# Editing a nanobody against a Cohaesibacter Tat signal domain protein

The target is a Tat pathway signal sequence domain protein from Cohaesibacter. The site lies across several strands and nearby loops, mixing hydrophobic and charged side chains.

Target sequence: MRTLIFSTVVSCLTLIQPALAQQGGSLDLELNNSVQHDGVCRLSFMVRNGLTVPVKDVGLEVVLLNKDGLAQDFMMLRTGELIKGKRRVRQFDLPDVSCGDIGEILINDVADCQGEGLSPANCLAVLSASSRTSIKLGL

Starting nanobody: QVQLVESGGGLVQPRGSLRLSCAASGFTFRFFATSWYRQAPGKEREMVSTIYPFRNSTNYSDSVKGRFTISRDNAKNTVYLHMNSLKPEDTAVYYCNAWDNIDNPWGQGTQVTVSS

Predicted structure:
Amino acid sequence: MRTLIFSTVVSCLTLIQPALAQQGGSLDLELNNSVQHDGVCRLSFMVRNGLTVPVKDVGLEVVLLNKDGLAQDFMMLRTGELIKGKRRVRQFDLPDVSCGDIGEILINDVADCQGEGLSPANCLAVLSASSRTSIKLGL
Amino acid sequence: QVQLVESGGGLVQPRGSLRLSCAASGFTFRFFATSWYRQAPGKEREMVSTIYPFRNSTNYSDSVKGRFTISRDNAKNTVYLHMNSLKPEDTAVYYCNAWDNIDNPWGQGTQVTVSS
């Protein structure tokens, strides 16, 4: 009587969690205000570094969508230096654009994320977006 | 560090043409809007033209529309202003401005003089 022993290899999947995701930290981006001035639409972003490390810069590829939801252009929004735990206002000026023609700003990608242990992928994973204006800020 | 350098200014006769160049280092025009401004003696600096990066969307002030053309060459990292049918009122220092959302740097300017 031959007993067949089936060895089941249970692969132990180790959860490799980035330190940033495990701490629940976030990069917070809020479209805080819009002001029309002489053919320039000035957008004010409130940016908060909720991470455990300083950020030297975040480069966001953004898309301007009109009120009909149609893509108008792609541009880079840069945050500049984000001191740990601090909020900072950054202005994003759109020359020859009417603020009233913008329906949404879509964050299409994180193109660059500079800081110790930071990458575009892990910065995207912790990015939070909101708006206090009639212009939507989407992920 | 971002630097913008304008060139191509000079003295030109009415109805003449010039091409201005704005060359960048430490920066790429591919992802940012770029504008030409001008400032005539005793006047406020005024926007002349703007080019957007992806669709190359362009705008012109009414005073230059149909005479000036803005363009970008990503391989040379340069923005141009082709100026045709020049008039004495086009006499000004012309400035390049990059909308990089940090410093929004300016070039030093290039003088265009259209003789009267």
């Amino acid at each position: 009587m031959r007993t067949l022993i089936f060895s089941t290899v249970v692969s132990c999947l180790t959860l490799i969690q980035p330190a940033l995701a495990q701490q629940g930290g976030s990069l917070d981006l809020e479209l805080n205000n819009s002001v029309q001035h002489d053919g320039v639409c000035r957008l004010s972003f409130m940016v908060r570094n909720g991470l455990t490390v300083p950020v030297k810069d975040v480069g966001l590829e953004v898309v301007l969508l009109n009120k009909d939801g149609l893509a108008q252009d792609f541009m880079m929004l840069r945050t500049g230096e984000l001191i740990k735990g601090k909020r900072r206002v950054r202005q994003f000026d759109l020359p020859d654009v009417s603020c009233g023609d913008i329906g949404e700003i879509l964050i299409n990608d994180v193109a660059d994320c500079q800081g110790e242990g930071l990458s575009p992928a892990n910065c995207l994973a912790v990015l939070s977006a909101s708006s206090r204006t009639s212009i939507k800020l989407g992920l | 560090q971002v630097q913008l350098v304008e060139s191509g200014g000079g003295l030109v006769q009415p109805r003449g043409s010039l091409r201005l160049s704005c060359a960048a280092s430490g920066f790429t025009f591919r992802f940012f809007a770029t504008s030409w401004y001008r400032q005539a003696p005793g006047k406020e600096r005024e926007m002349v033209s703007t080019i957007y990066p992806f669709r190359n969307s362009t705008n012109y002030s009414d005073s230059v529309k149909g005479r000036f053309t803005i363009s970008r060459d990503n391989a040379k990292n340069t923005v141009y202003l082709h100026m045709n049918s020049l008039k004495p009122e086009d006499t000004a220092v012309y400035y390049c401005n990059a909308w990089d959302n940090i410093d929004n740097p300016w070039g030093q300017g290039t003088q265009v003089t259209v003789s009267s």

All structures and outcomes here are computed, not measured, and each effect reflects how a predicted interface is rated. Numbering runs sequentially along each chain, without an antibody scheme. Every edit is to the nanobody, and each mutant is compared with the working design, the best so far.

## The loops against the target's strands

Binder F31 and F32 both touch target M76, with F31 hydrogen-bonding to it backbone to backbone and F32 also reaching target R78. Binder D103 has no stable contact. What does F31Y/F32Y/D103R do?

Result: The mutant ranks higher and becomes the working design. Y31 keeps the backbone bond and spreads onto target E61, F74 and M75, while Y32 hydrogen-bonds to target R78. R103 rests against that arginine despite their like charges. The tyrosines may supply the gain, but no edit is tested alone.

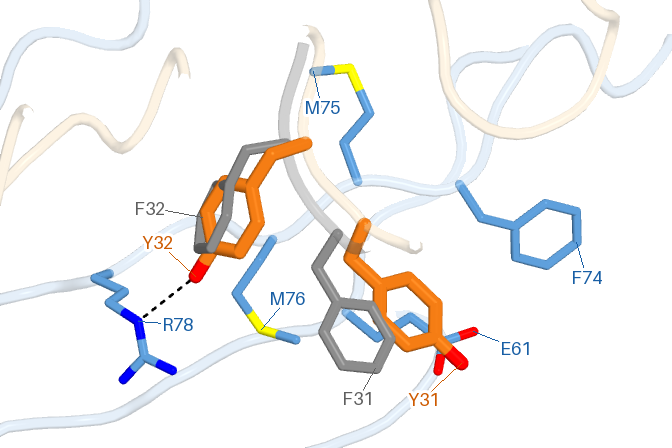
F31Y/F32Y, with old side chains gray, new ones orange, and target E61, F74, M75, M76 and R78 blue. The close-ups each come from a single predicted structure, whose polar contacts are dashed; only those that persist from model to model count as bonds in the text.

Binder Y52 lies against target D73, M75 and P95 and bonds to the P95 backbone, while binder T34 has no lasting contact. How does T34V/Y52R fare?

Result: Predicted affinity is higher, and both edits carry forward. R52 forms a salt bridge with target D73 and touches M75 and V97. A positive charge probably suits this acidic patch, though V34, still off the interface, could help indirectly.

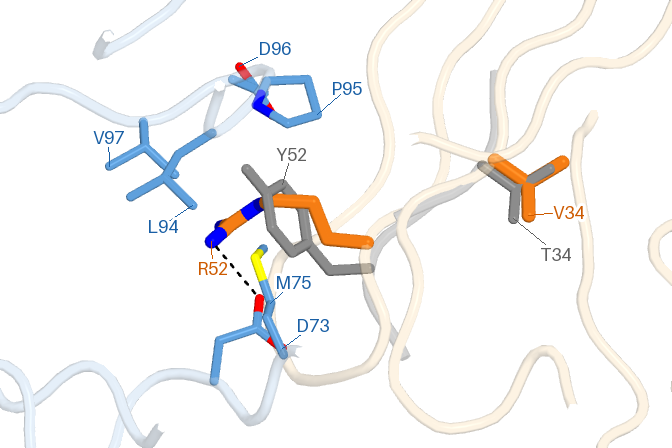
T34V/Y52R, with target D73, M75, P95 and V97.

Binder Y31 covers target E61 and F74 through M76, binder D100 forms a salt bridge with target R78, and binder R103 sits beside that arginine. What follows from Y31K/D100K/R103E?

Result: The mutant ranks far lower and is dropped. The pose shifts, and although K31 pairs with target E61, the M76 backbone bond and R78 salt bridge disappear. A lysine at 100 plausibly repels target R78.

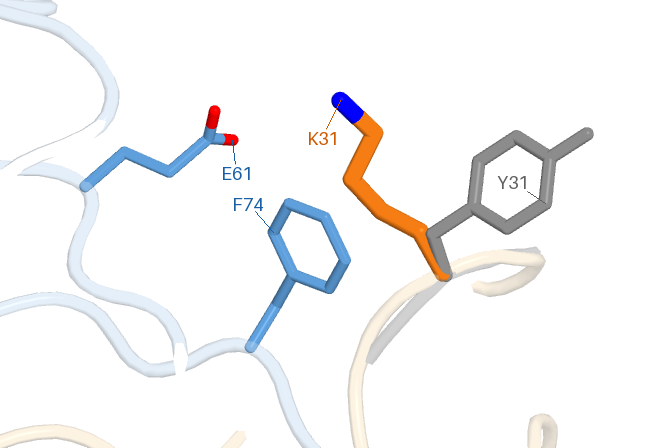
Y31K near target E61 and F74, with the old binder laid onto the new pose.

## CDR2 and CDR3 across the site

Binder F54 touches target D73 and F74, and binder N101 contacts target F92 and bonds to the backbones of R78 and Q91. What is the effect of F54I/N101Y?

Result: It underperforms badly in silico and is discarded. No reliable pose emerges, so contacts cannot explain the loss. Tyrosine may be too large to reproduce asparagine's hydrogen bonds.

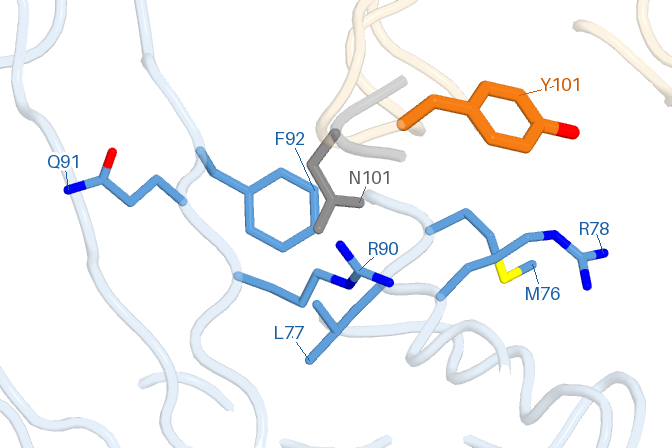
N101Y among target R78, Q91 and F92.

Binder D100 pairs with target R78. What happens with D100Y alone?

Result: The edit is predicted to weaken binding greatly, so D100 stays. The nanobody can no longer be placed with confidence, suggesting that a bulky neutral ring cannot substitute for the carboxylate.

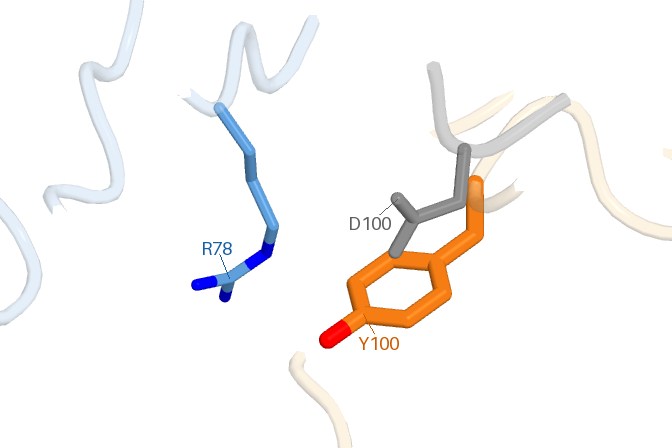
D100Y beside target R78, with the mutant laid onto the earlier pose.

Binder T50 touches target P95, binder N59 touches target D96, and binder W99 lies over target V40, D93 and P95. How does T50Q/N59S/W99F compare?

Result: Predicted affinity is far lower, and none of the edits is kept. All three positions lose stable contact, and binder Y31 loses its backbone bond to target M76. The fit around target P95 may need tryptophan's broad ring, compact threonine, or both.

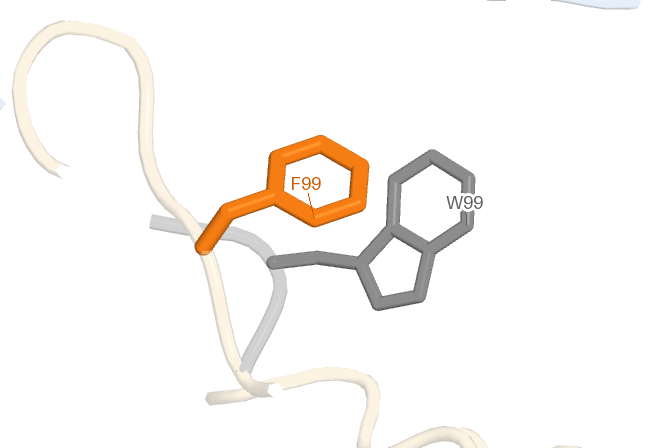
W99F, with the old binder laid onto the new pose and no target residue near enough to draw.

Binder F54 bonds to target D73 through its backbone and leans on D73 and F74. What does F54S change?

Result: The mutant outperforms the working design in silico and replaces it. S54 keeps the backbone bond but gives up the packing, so the contacts do not explain the gain. A small polar residue may simply be easier to accommodate here.

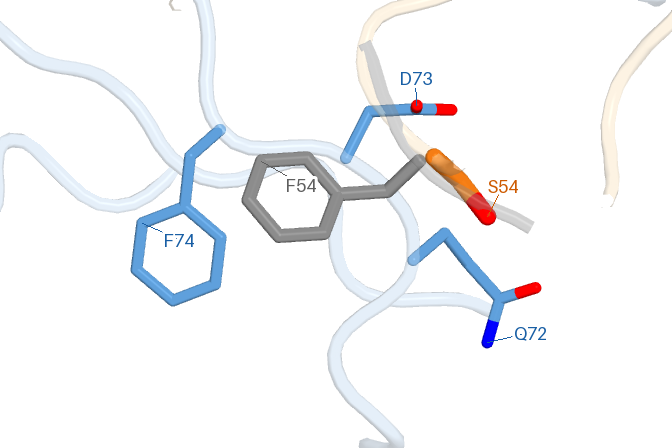
F54S next to target Q72, D73 and F74.

## Around target R78 and M75

Binder D100 still offers its negative charge to target R78. How does D100Q rank?

Result: It ranks far lower and is set aside. The pose moves, Q100 only grazes target M76, Q91 and F92, and binder Y31 loses its backbone bond. Polarity alone apparently cannot replace the salt bridge.

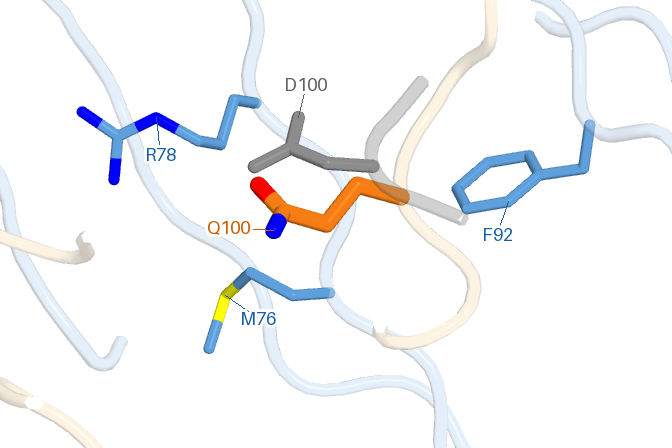
D100Q with target M76, R78 and F92.

Binder Y31 now hydrogen-bonds to target E61 as well as M76. Binder N59 meets target D96, and binder I102 nestles against target R78, T79, G80 and R90. What comes of Y31R/N59Y/I102Q?

Result: Binding is predicted to weaken sharply, and the working design stands. In a shifted pose, R31 pairs with target E61 but loses the M76 bond, Y59 skims target D96, and Q102 retains only target R78. As with K31, a salt bridge seems a poor exchange for tyrosine's contacts, though both mutants carry other edits.

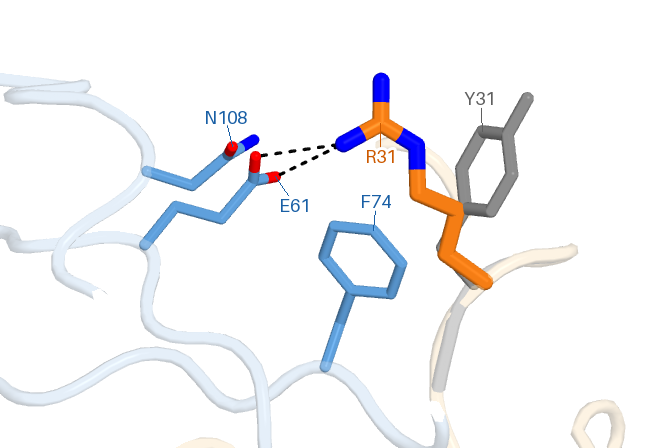
Y31R near target E61, F74 and N108, with the old binder laid onto the new pose.

Binder P53 rests on target M75, and binder I102 on target R78 through G80 and R90. What does P53Y/I102Q do?

Result: The mutant underperforms by a wide margin in silico and is dropped. Its pose is too uncertain to interpret. Losing either proline's rigidity or isoleucine's hydrophobic packing could be responsible.

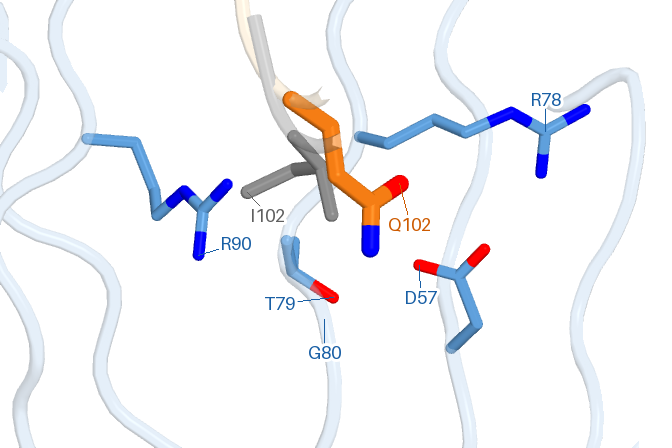
I102Q with target R78, T79, G80 and R90.

## CDR2 and its neighbouring loops

Binder S54 holds target D73 through a backbone hydrogen bond. What about S54N?

Result: The ranking is essentially unchanged, and S54 stays. N54 makes the same bond, which suggests that either small polar side chain serves.

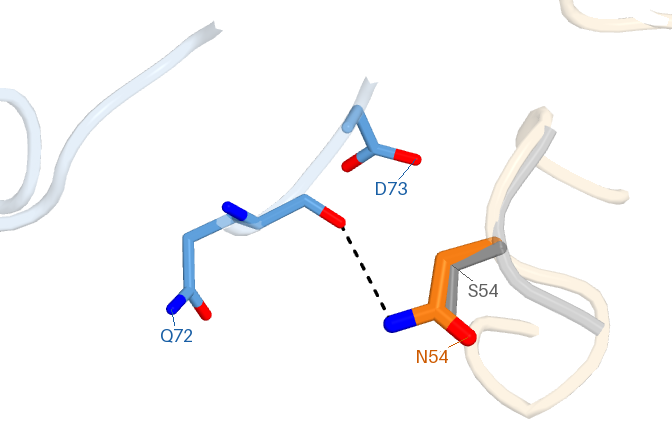
S54N beside target Q72 and D73.

Binder Y32 touches target M76 and hydrogen-bonds to R78, while binder P53 contacts target M75. How does Y32F/P53R fare?

Result: Predicted affinity is much lower, so neither edit is kept. F32 touches the same residues without the hydrogen bond. R53 pairs with target E61 and touches F74, while binder Y31 loses both of these and M75. The arginine may be displacing that tyrosine.

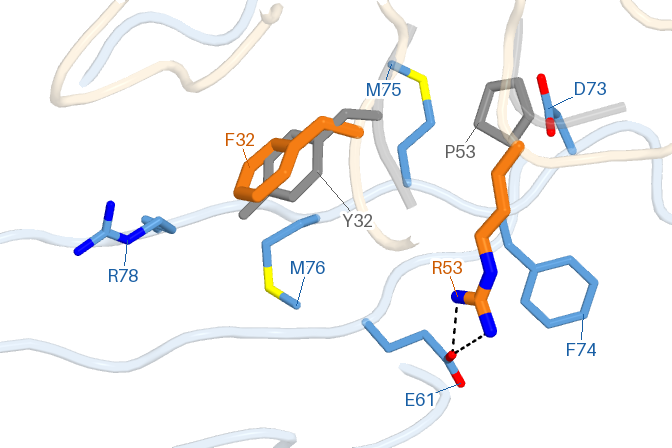
Y32F/P53R with target E61, F74, M75, M76 and R78.

Binder Y32 bonds to target R78, binder S54 bonds to target D73, and binder T58 just brushes target D96. What is the effect of Y32F/S54M/T58D?

Result: The mutant ranks lower and is not adopted. F32 loses target R78, M54 adds packing against target D73 and F74, and D58 has no stable contact. The missing hydroxyl, renewed bulk at 54 or an acid near target D96 could each contribute.

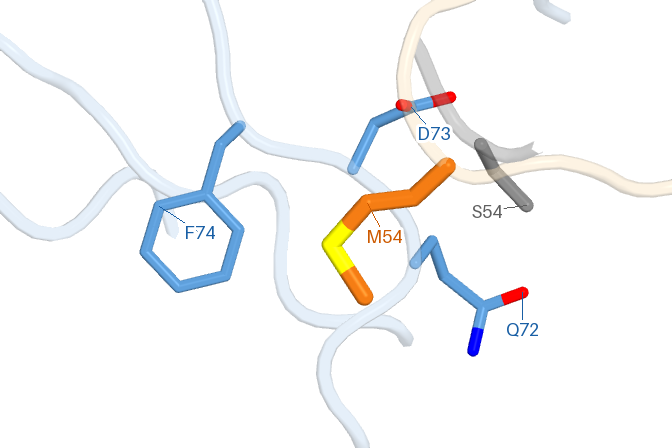
S54M against target Q72, D73 and F74.

Binder T58 makes only glancing contact with target D96. What does T58S do?

Result: Predicted affinity is about the same, and T58 remains. S58 is equally peripheral, so threonine's methyl group probably matters little.

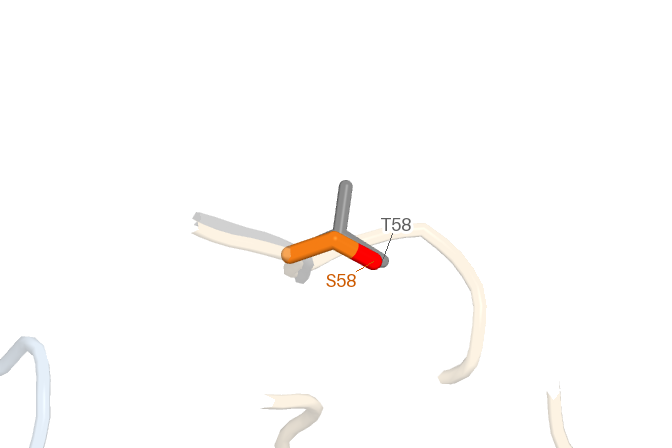
T58S, with no target residue near enough to draw.

## CDR3 and the edge of CDR2

Binder T58 skims target D96, binder D100 pairs with target R78, and binder I102 lies against target R78 through G80 and R90. What follows from T58S/D100L/I102R?

Result: The mutant ranks far lower and is discarded, with no dependable pose. Since T58S alone is neutral, the CDR3 edits are the likely cause: they remove an acid and add a positive charge beside the target's arginines.

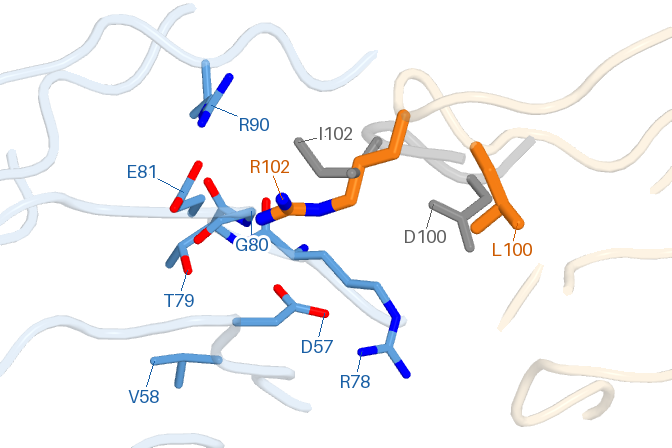
D100L/I102R near target R78, G80 and R90, with the mutant laid onto the earlier pose.

Binder T58 lies near target D96, binder D100 bridges to target R78, and binder N101 bonds to the target backbone at R78 and Q91. How does T58M/D100E/N101G compare?

Result: It underperforms heavily in silico and is not kept. E100 scarcely reaches target R78 and F92, and neither M58 nor G101 holds a contact. Aspartate's length may matter as well as its charge, but losing N101's bonds could also explain the drop.

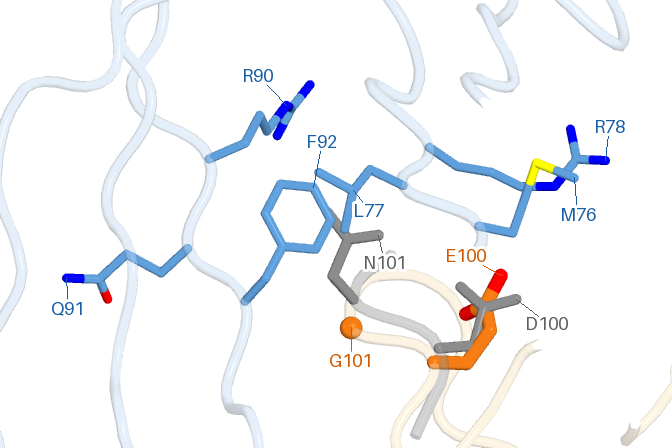
D100E/N101G with target R78, Q91 and F92.

## The whole interface

The best design overall carries F31Y/F32Y/T34V/Y52R/F54S/D103R and ranks far higher than the start.

Final sequence: QVQLVESGGGLVQPRGSLRLSCAASGFTFRYYAVSWYRQAPGKEREMVSTIRPSRNSTNYSDSVKGRFTISRDNAKNTVYLHMNSLKPEDTAVYYCNAWDNIRNPWGQGTQVTVSS

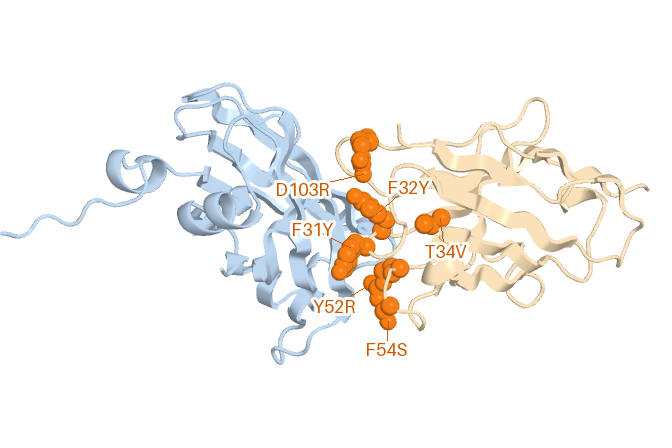
The final complex, with the target pale blue, the binder pale orange and side chains that differ from the start as orange spheres.

The predictions favor a binder that surrounds target R78. The clearest requirement is aspartate at binder position 100, where both single replacements rank far lower. Evidence from combined edits also supports tyrosine at 32 and asparagine at 101 for hydrogen bonds, and hydrophobic isoleucine at 102.

Across the strands, they favor tyrosine at binder position 31, covering target E61, F74 and M75 and bonding to the M76 backbone. Proline at 53 against target M75, arginine at 52 opposite target D73 and tryptophan at 99 over target P95 complete the modelled interface, though none is tested alone. Binder position 54 does best small and polar, and 58 accepts threonine or serine.

The changes to avoid are replacing binder D100, restoring bulk at 54 and, less certainly, putting positive side chains at 31 or 53. Their new salt bridges to target E61 come with lost packing and much lower predicted affinity.